# Fitting an antibody to a patchwork of charge and grease

The site on this DUF1653 domain-containing protein, from a Chlamydiota bacterium, mixes acidic, basic and hydrophobic side chains at close quarters. A binder has to cover the greasy patches while compensating any polar group that it strips of water. Here an antibody Fv faces that problem. All structures and binding outcomes below are computed predictions, not experimental findings.

Target: MEALETDIPIGAIYRHYKGKEYKVLTVGRHSEDLTPYVVYQGLYYCESFGNYPIWVRPLELFLSSVVIDGQEVARFTLTHPPSSANE

Starting Fv: VH: EVQLVESGGGLVQPGGSLRLSCAASEFTFSKYFMSWVRQAPGKGLEWVSVIYIRGYTYYADSVKGRFTISRDNSKNTLYLQMNSLRAEDTGVYYCARLNSGSFAYWGQGTLVTVSS VL: DIQMTQSPSSLSASVGDRVTITCQASQDILENLNWYQQKPGKAPKLLIFDADVRFTGVPSRFSASGSGTDFTFTISSLQPEDIATYYCHQLSPHSATFGQGTRLEIK

The two are predicted to dock like this:
């Protein structure tokens, strides 16, 4: 099993291509099929799912790309690395 | 242009087996999820299976346990092994490349006919 | 599994008409819904992804909206080349479902 932390920096902030921002909380595996998942939190208010909602998505889908105006664009783009002691 | 070319369809008896192939070109095959989608004659589209970049697989309930999706990245080829075929498996089988939640590119399809 | 109910199942309209097709999911799927066009004897083509984003090269007369369970696809001014069957589609990590399709014909 590969280590998951090298694929995505825990604590980083990402922007979805539609503009909303999210913080990566952790990564883990689905216990039945071992698919890696990212747990991430919306940095926004939401009436339907509560403020700062927590989402779970397969890591490979989180890191995937869409096509906008003929260009491949990341679904989530890193905007802020995690805070650390080397800041 | 992205190209996907299915092959391996044909006439087969119920209970038989068939292996479909999809040759991919004009993109980095190993970087994309791949899927099979089928369509019975005169009917709608039915998703069959998906394979992730790291090889995780998911299947429609109607084919689970009978069909196996696989990929060979060194040959840029997607496969569907179909065992224990039934009449309701008859249809055109499309290979599709997944672009983050949607099937952006499709092959032309290969016909599978299951009949006695 | 998530069920996708598409309405109407068939539709006749005149060139220049506004055409509306709806799709309803059996549970909240956020914006995880796509629309496809399929002409007879051809593979489907992606028109709209993520509920409302036009895929590259899709004419602006095609648009869509919705989130949650209720989704709408619109052709603002029907053209003769739009004769096709239209499908909605959702994909989640464990489920992928197409609507039954809407066959669109020109009067």

Numbering runs sequentially along each chain and follows no antibody scheme. Binder residues carry a VH or VL label; unlabelled residues belong to the target. Each candidate is made from, and compared with, the best design so far, called the template.

## CDR-H2 and the edge of CDR-L2

With VH Y52V and VL F49L/V53G, predicted binding comes out far weaker than for the starting template. In the template, VH Y52 rests against T35, P58 and E60, framework residue VL F49 covers V66 and I68, and VL V53 grazes Y17, K18 and I68. The candidate cannot be placed reliably on the target. Shrinking all three side chains plausibly removes too much packing, but no single mutation can be blamed.

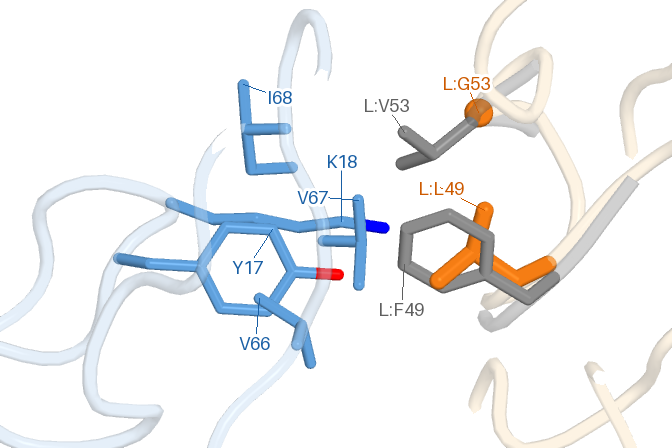
VL F49L/V53G laid onto the template's pose near Y17, K18, V66 and I68, with old side chains gray, new ones orange and target residues blue. The close-ups each come from a single predicted structure, whose polar contacts are dashed; a bond that most other predictions lack is treated as absent in the text.

The predicted effect of VH Y58F on binding is an improvement. This CDR-H2 tyrosine hydrogen-bonds to D33 and T35; phenylalanine gives up those bonds but keeps its ring against D33. Elsewhere, VH N99 gains a hydrogen bond to E72 and VH Y56 leaves L34. Perhaps the hydroxyl's bonds do little to repay its loss of water. This candidate becomes the template.

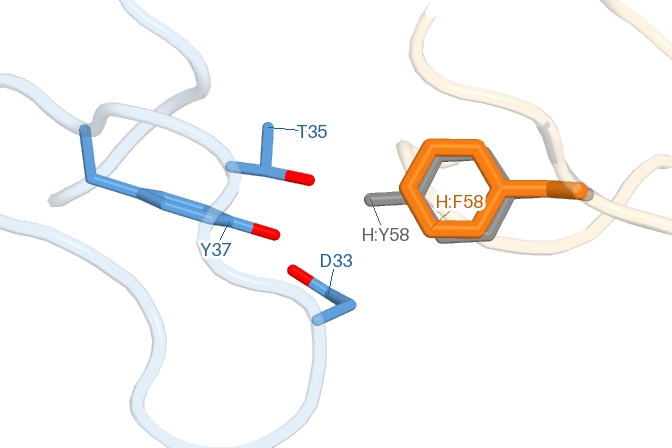
VH Y58F beside target D33, T35 and Y37.

## CDR-H3 and the light-chain loops

The modelled interface for VH G101E is likely better than the template's. Glycine at this CDR-H3 position only brushes L61, whereas glutamate lies against it and forms a salt bridge with R57. That pairing appears to outweigh losses elsewhere, including the salt bridge from VH R97 to E72. The mutation is carried forward.

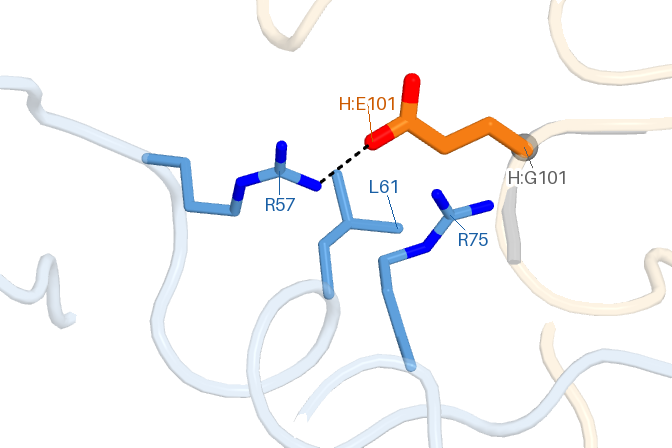
VH G101E with target R57, L61 and R75.

According to the prediction, the candidate with VH I53L and VL D52M/V53Y binds far worse than the template. VH L53 preserves the backbone hydrogen bond to E60, and VL Y53 makes fuller contact with Y17 and K18 than valine does. However, VL M52 loses the aspartate's salt bridge to K18 and finds no lasting partner. The missing charge is a reasonable suspect, though it is not tested alone.

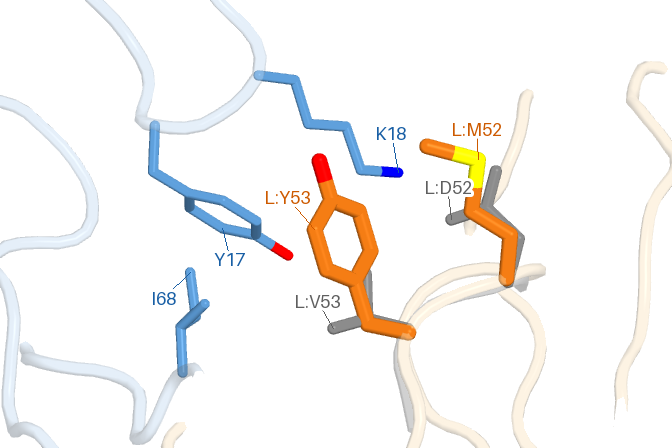
VL D52M/V53Y near target Y17, K18 and I68.

With VH F58E and VL D50W/P93F, computed binding comes out far weaker, and no dependable pose emerges. In the template, VL D50 hydrogen-bonds to Y17, uses its backbone to bond with K18, and pairs with the charge of R75. Tryptophan cannot replace that salt bridge. Meanwhile, VH E58 would swap a ring on T35 for an acid near D33, and VL F93 might crowd P58, where proline fits. Any of these could contribute.

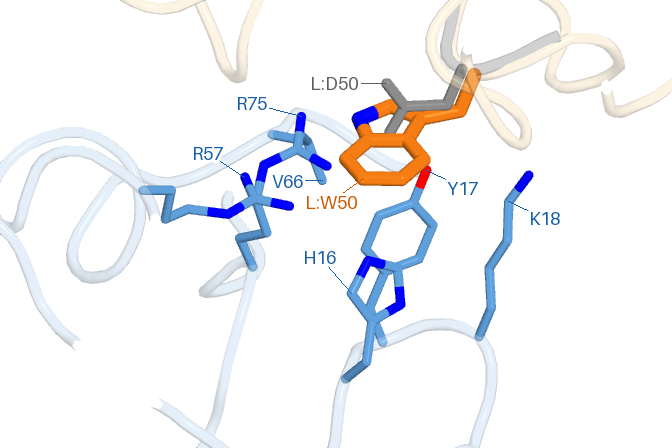
VL D50W laid onto the template's pose, among target Y17, K18, R57 and R75.

## CDR-H1 over E60 and L61

The predicted effect of VH F33W on binding is a reduction. Like phenylalanine, tryptophan sits on the helical residues E60 and L61, and it adds a hydrogen bond to E60. But VH Y52 shifts from P58 and L61 toward T35, suggesting that the larger ring disturbs its neighbours.

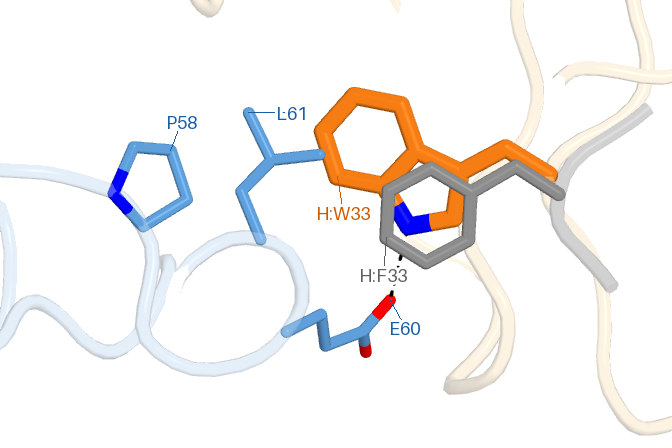
VH F33W beside target P58, E60 and L61.

The modelled interface for VH F33Y is likely worse than the template's. Tyrosine keeps the packing and adds hydrogen bonds to the backbone of E60 and L61, while VH Y52 loses L61 and VL F49 loses I68. Again, extra bulk seems to cost more than new hydrogen bonds return.

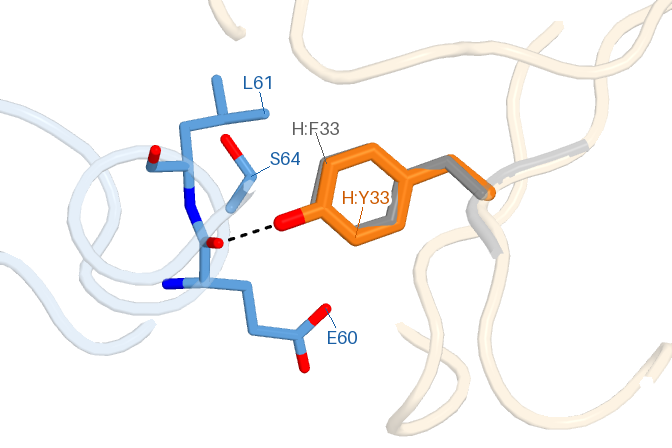
VH F33Y beside target E60, L61 and S64.

According to the prediction, the candidate with VH F33D/Y56F and VL L30I binds far worse. Its position on the target is uncertain, so only the old contacts offer clues. VH D33 would put an acid beside E60, VH F56 lacks the hydroxyl for bonding to R29, and VL I30 reshapes a contact with target F49 and W55. Their effects cannot be separated.

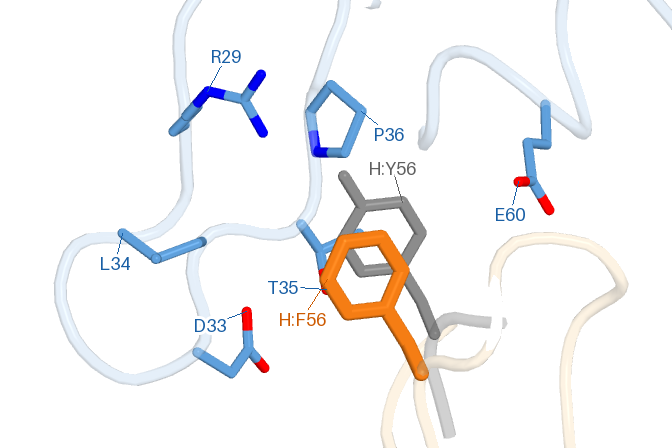
VH Y56F with target R29, L34, T35 and P36.

## The heavy-chain loops around L61, S64 and R75

With VH S100V, predicted binding comes out far weaker. This CDR-H3 serine hydrogen-bonds to S64 and R75. Valine touches both, along with S65 and V66, but bonds to neither. It probably covers polar groups while leaving them unsatisfied.

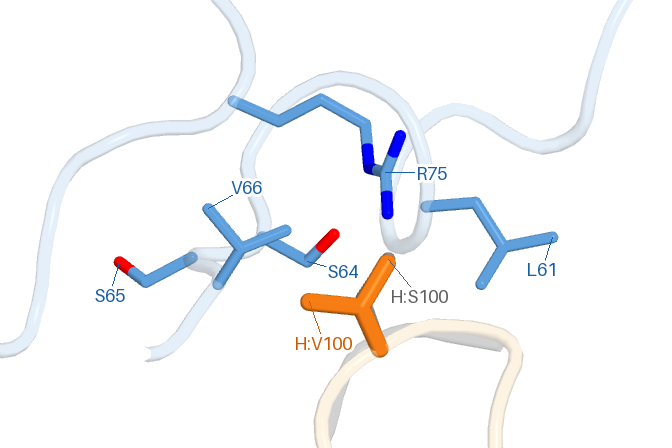
VH S100V among target S64, S65, V66 and R75.

The computed effect of VH S100M on binding is a large reduction, with no trustworthy pose. Methionine is longer and more flexible than valine, but it also lacks the hydroxyl that engages S64 and R75, which may be the common cause.

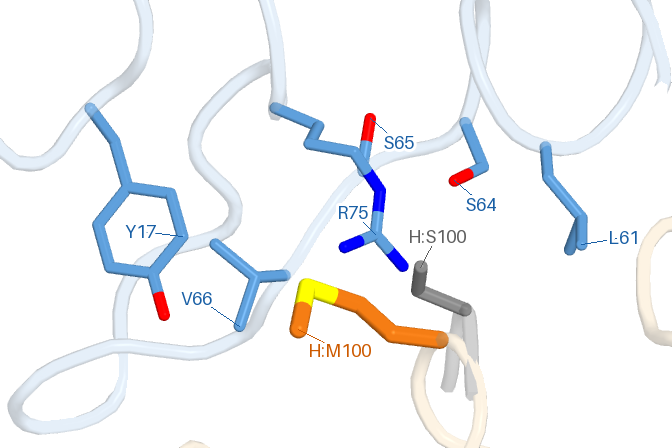
VH S100M near target Y17, S64, V66 and R75.

The modelled interface for VH F33N/I53K/E101L is likely worse than the template's. VH N33 scarcely reaches E60 and L61, and VH K53 touches E60 without the former backbone hydrogen bond. VH L101 lies against L61 and R75 but forfeits the salt bridge to R57. Each mutation gives something up, so the cost may be shared.

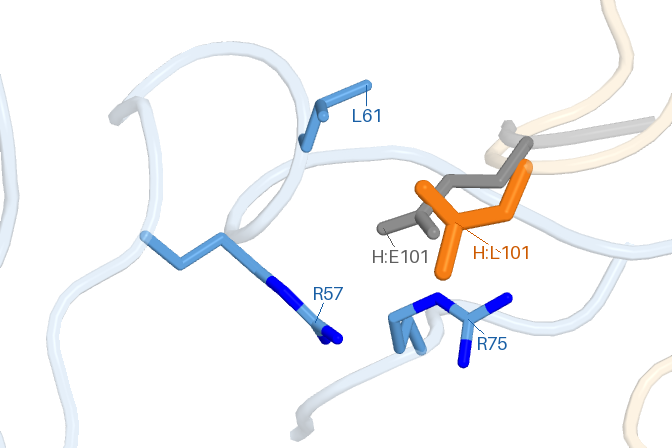
VH E101L with target R57, L61 and R75.

According to the prediction, the VH Y52W candidate binds worse than the template. Tryptophan keeps the tyrosine's contacts with P58 and E60 but trades L61 for T35. VH R97 and VH N99 also gain polar contacts with E72, so the contacts do not clearly explain the decline.

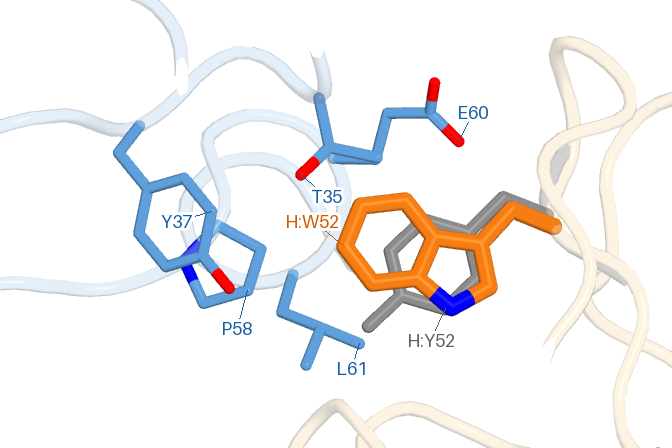
VH Y52W among target T35, P58, E60 and L61.

## CDR-L3 and the heavy-chain loops

With VH R54L and VL L91F/H94K, predicted binding comes out stronger. VH L54 loses the arginine's salt bridge to D7 but retains its packing and backbone hydrogen bond with E60. In CDR-L3, VL F91 reaches L61, where leucine has no consistent contact. VL K94 replaces a glancing touch on Y37 with a hydrogen bond to H30 and a salt bridge to D33. The CDR-L3 gains are a plausible explanation, although no mutation is isolated. All three enter the template.

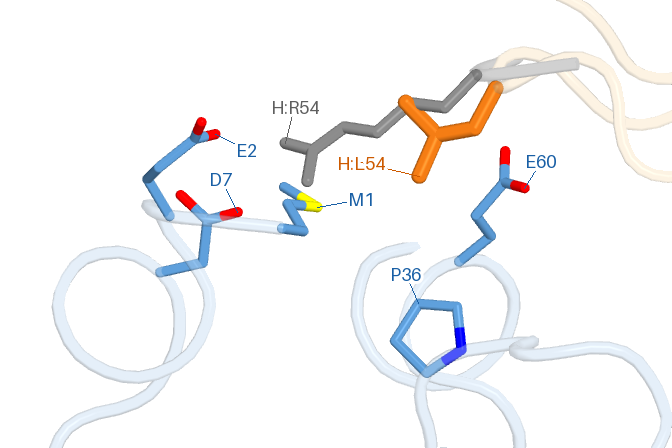
VH R54L near target E2, D7, P36 and E60.

The predicted effect of VH S100M, judged against this new template, is a large reduction in binding. This time there is a pose to inspect: methionine presses against S64, S65, V66 and R75, and the serine's hydrogen bonds are gone. As with valine, nonpolar contact seems a poor substitute.

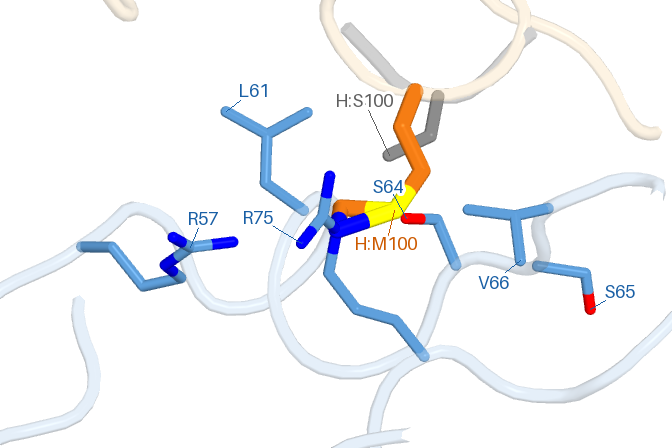
VH S100M among target S64, S65, V66 and R75.

## Aromatic residues in and around CDR-H1

The modelled interface for VH F33P/F58Y with VL F55H is likely about equal to the template's. VH P33 gives up most of the ring's contact with E60, L61 and S64, and VL H55 lets go of V67. VH Y58 regains its hydrogen bonds to D33 and T35. Since phenylalanine was favored there earlier, the contacts do not readily explain the tie. The template stays.

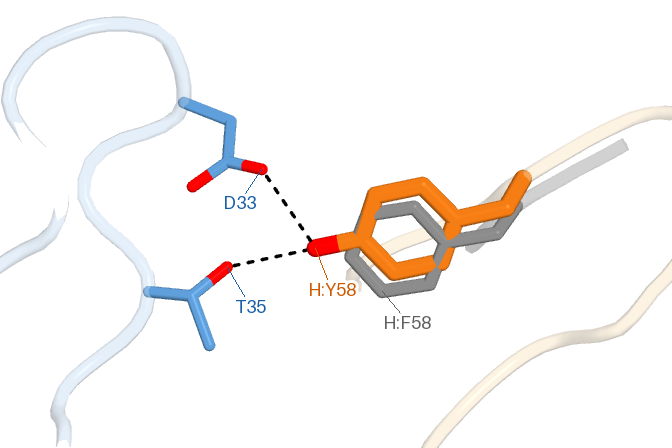
VH F58Y beside target D33 and T35.

According to the prediction, the VH Y32Q candidate binds about as well as the template. The tyrosine's hydrogen bond to E72 disappears and glutamine makes no stable replacement, so that bond appears to be worth little. The mutation is not kept.

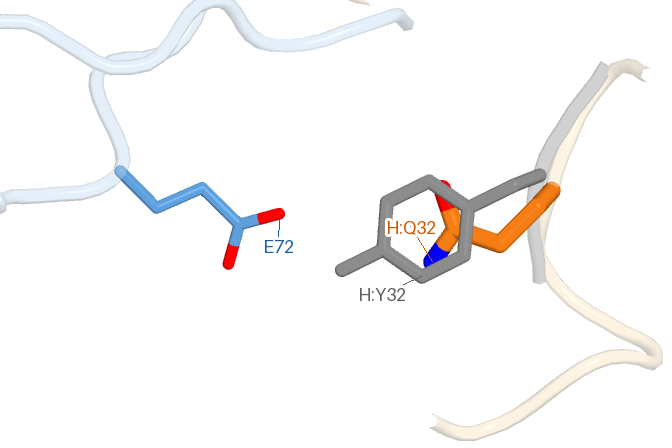
VH Y32Q near target E72.

With VH F33L, computed binding comes out about equal to the template's. Leucine holds on to L61 but loses E60 and S64. Meanwhile, CDR-H3 gains bonds to S65 and E72 and sheds contacts with V66, V67 and R75 through VH N99 and VH E101. A smaller hydrophobic side chain apparently suffices, but the template keeps phenylalanine.

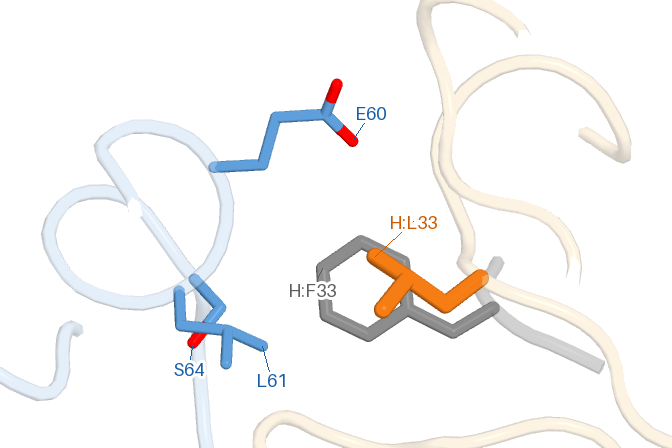
VH F33L beside target E60, L61 and S64.

## The whole interface

The best design carries VH R54L/Y58F/G101E and VL L91F/H94K. It is predicted to bind far better than the starting Fv, and its interface is modelled with confidence.

Final Fv: VH: EVQLVESGGGLVQPGGSLRLSCAASEFTFSKYFMSWVRQAPGKGLEWVSVIYILGYTFYADSVKGRFTISRDNSKNTLYLQMNSLRAEDTGVYYCARLNSESFAYWGQGTLVTVSS VL: DIQMTQSPSSLSASVGDRVTITCQASQDILENLNWYQQKPGKAPKLLIFDADVRFTGVPSRFSASGSGTDFTFTISSLQPEDIATYYCHQFSPKSATFGQGTRLEIK

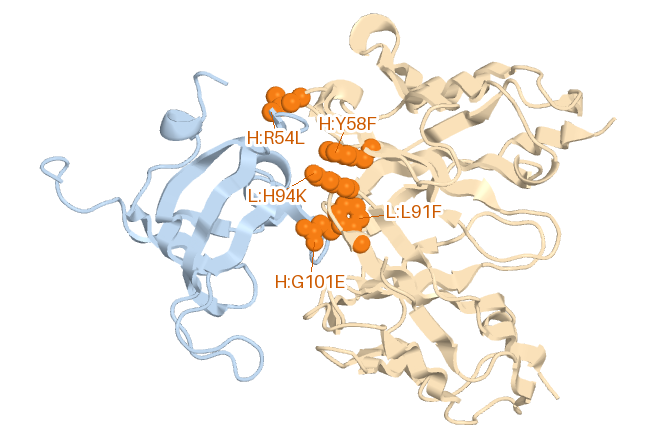
The final complex, with the target pale blue, the binder pale orange and side chains that differ from the start as orange spheres.

The predictions favor precise polar partners in CDR-H3: a small hydroxyl at VH 100 for S64 and R75, and an acid at VH 101 for R57. They are also consistent with keeping acids at VL 50 and VL 52 for R75 and K18, a lysine at VL 94 for D33, and rings at VL 49 and VL 91 for V66 and L61, though that evidence comes from combined mutations.

For heavy-chain packing, the models prefer tyrosine to tryptophan at VH 52, phenylalanine at VH 58 when that position changes alone, and phenylalanine or leucine at VH 33. They argue against larger rings over E60 and L61, even ones that add hydrogen bonds, and most clearly against a hydrophobic side chain in place of VH S100.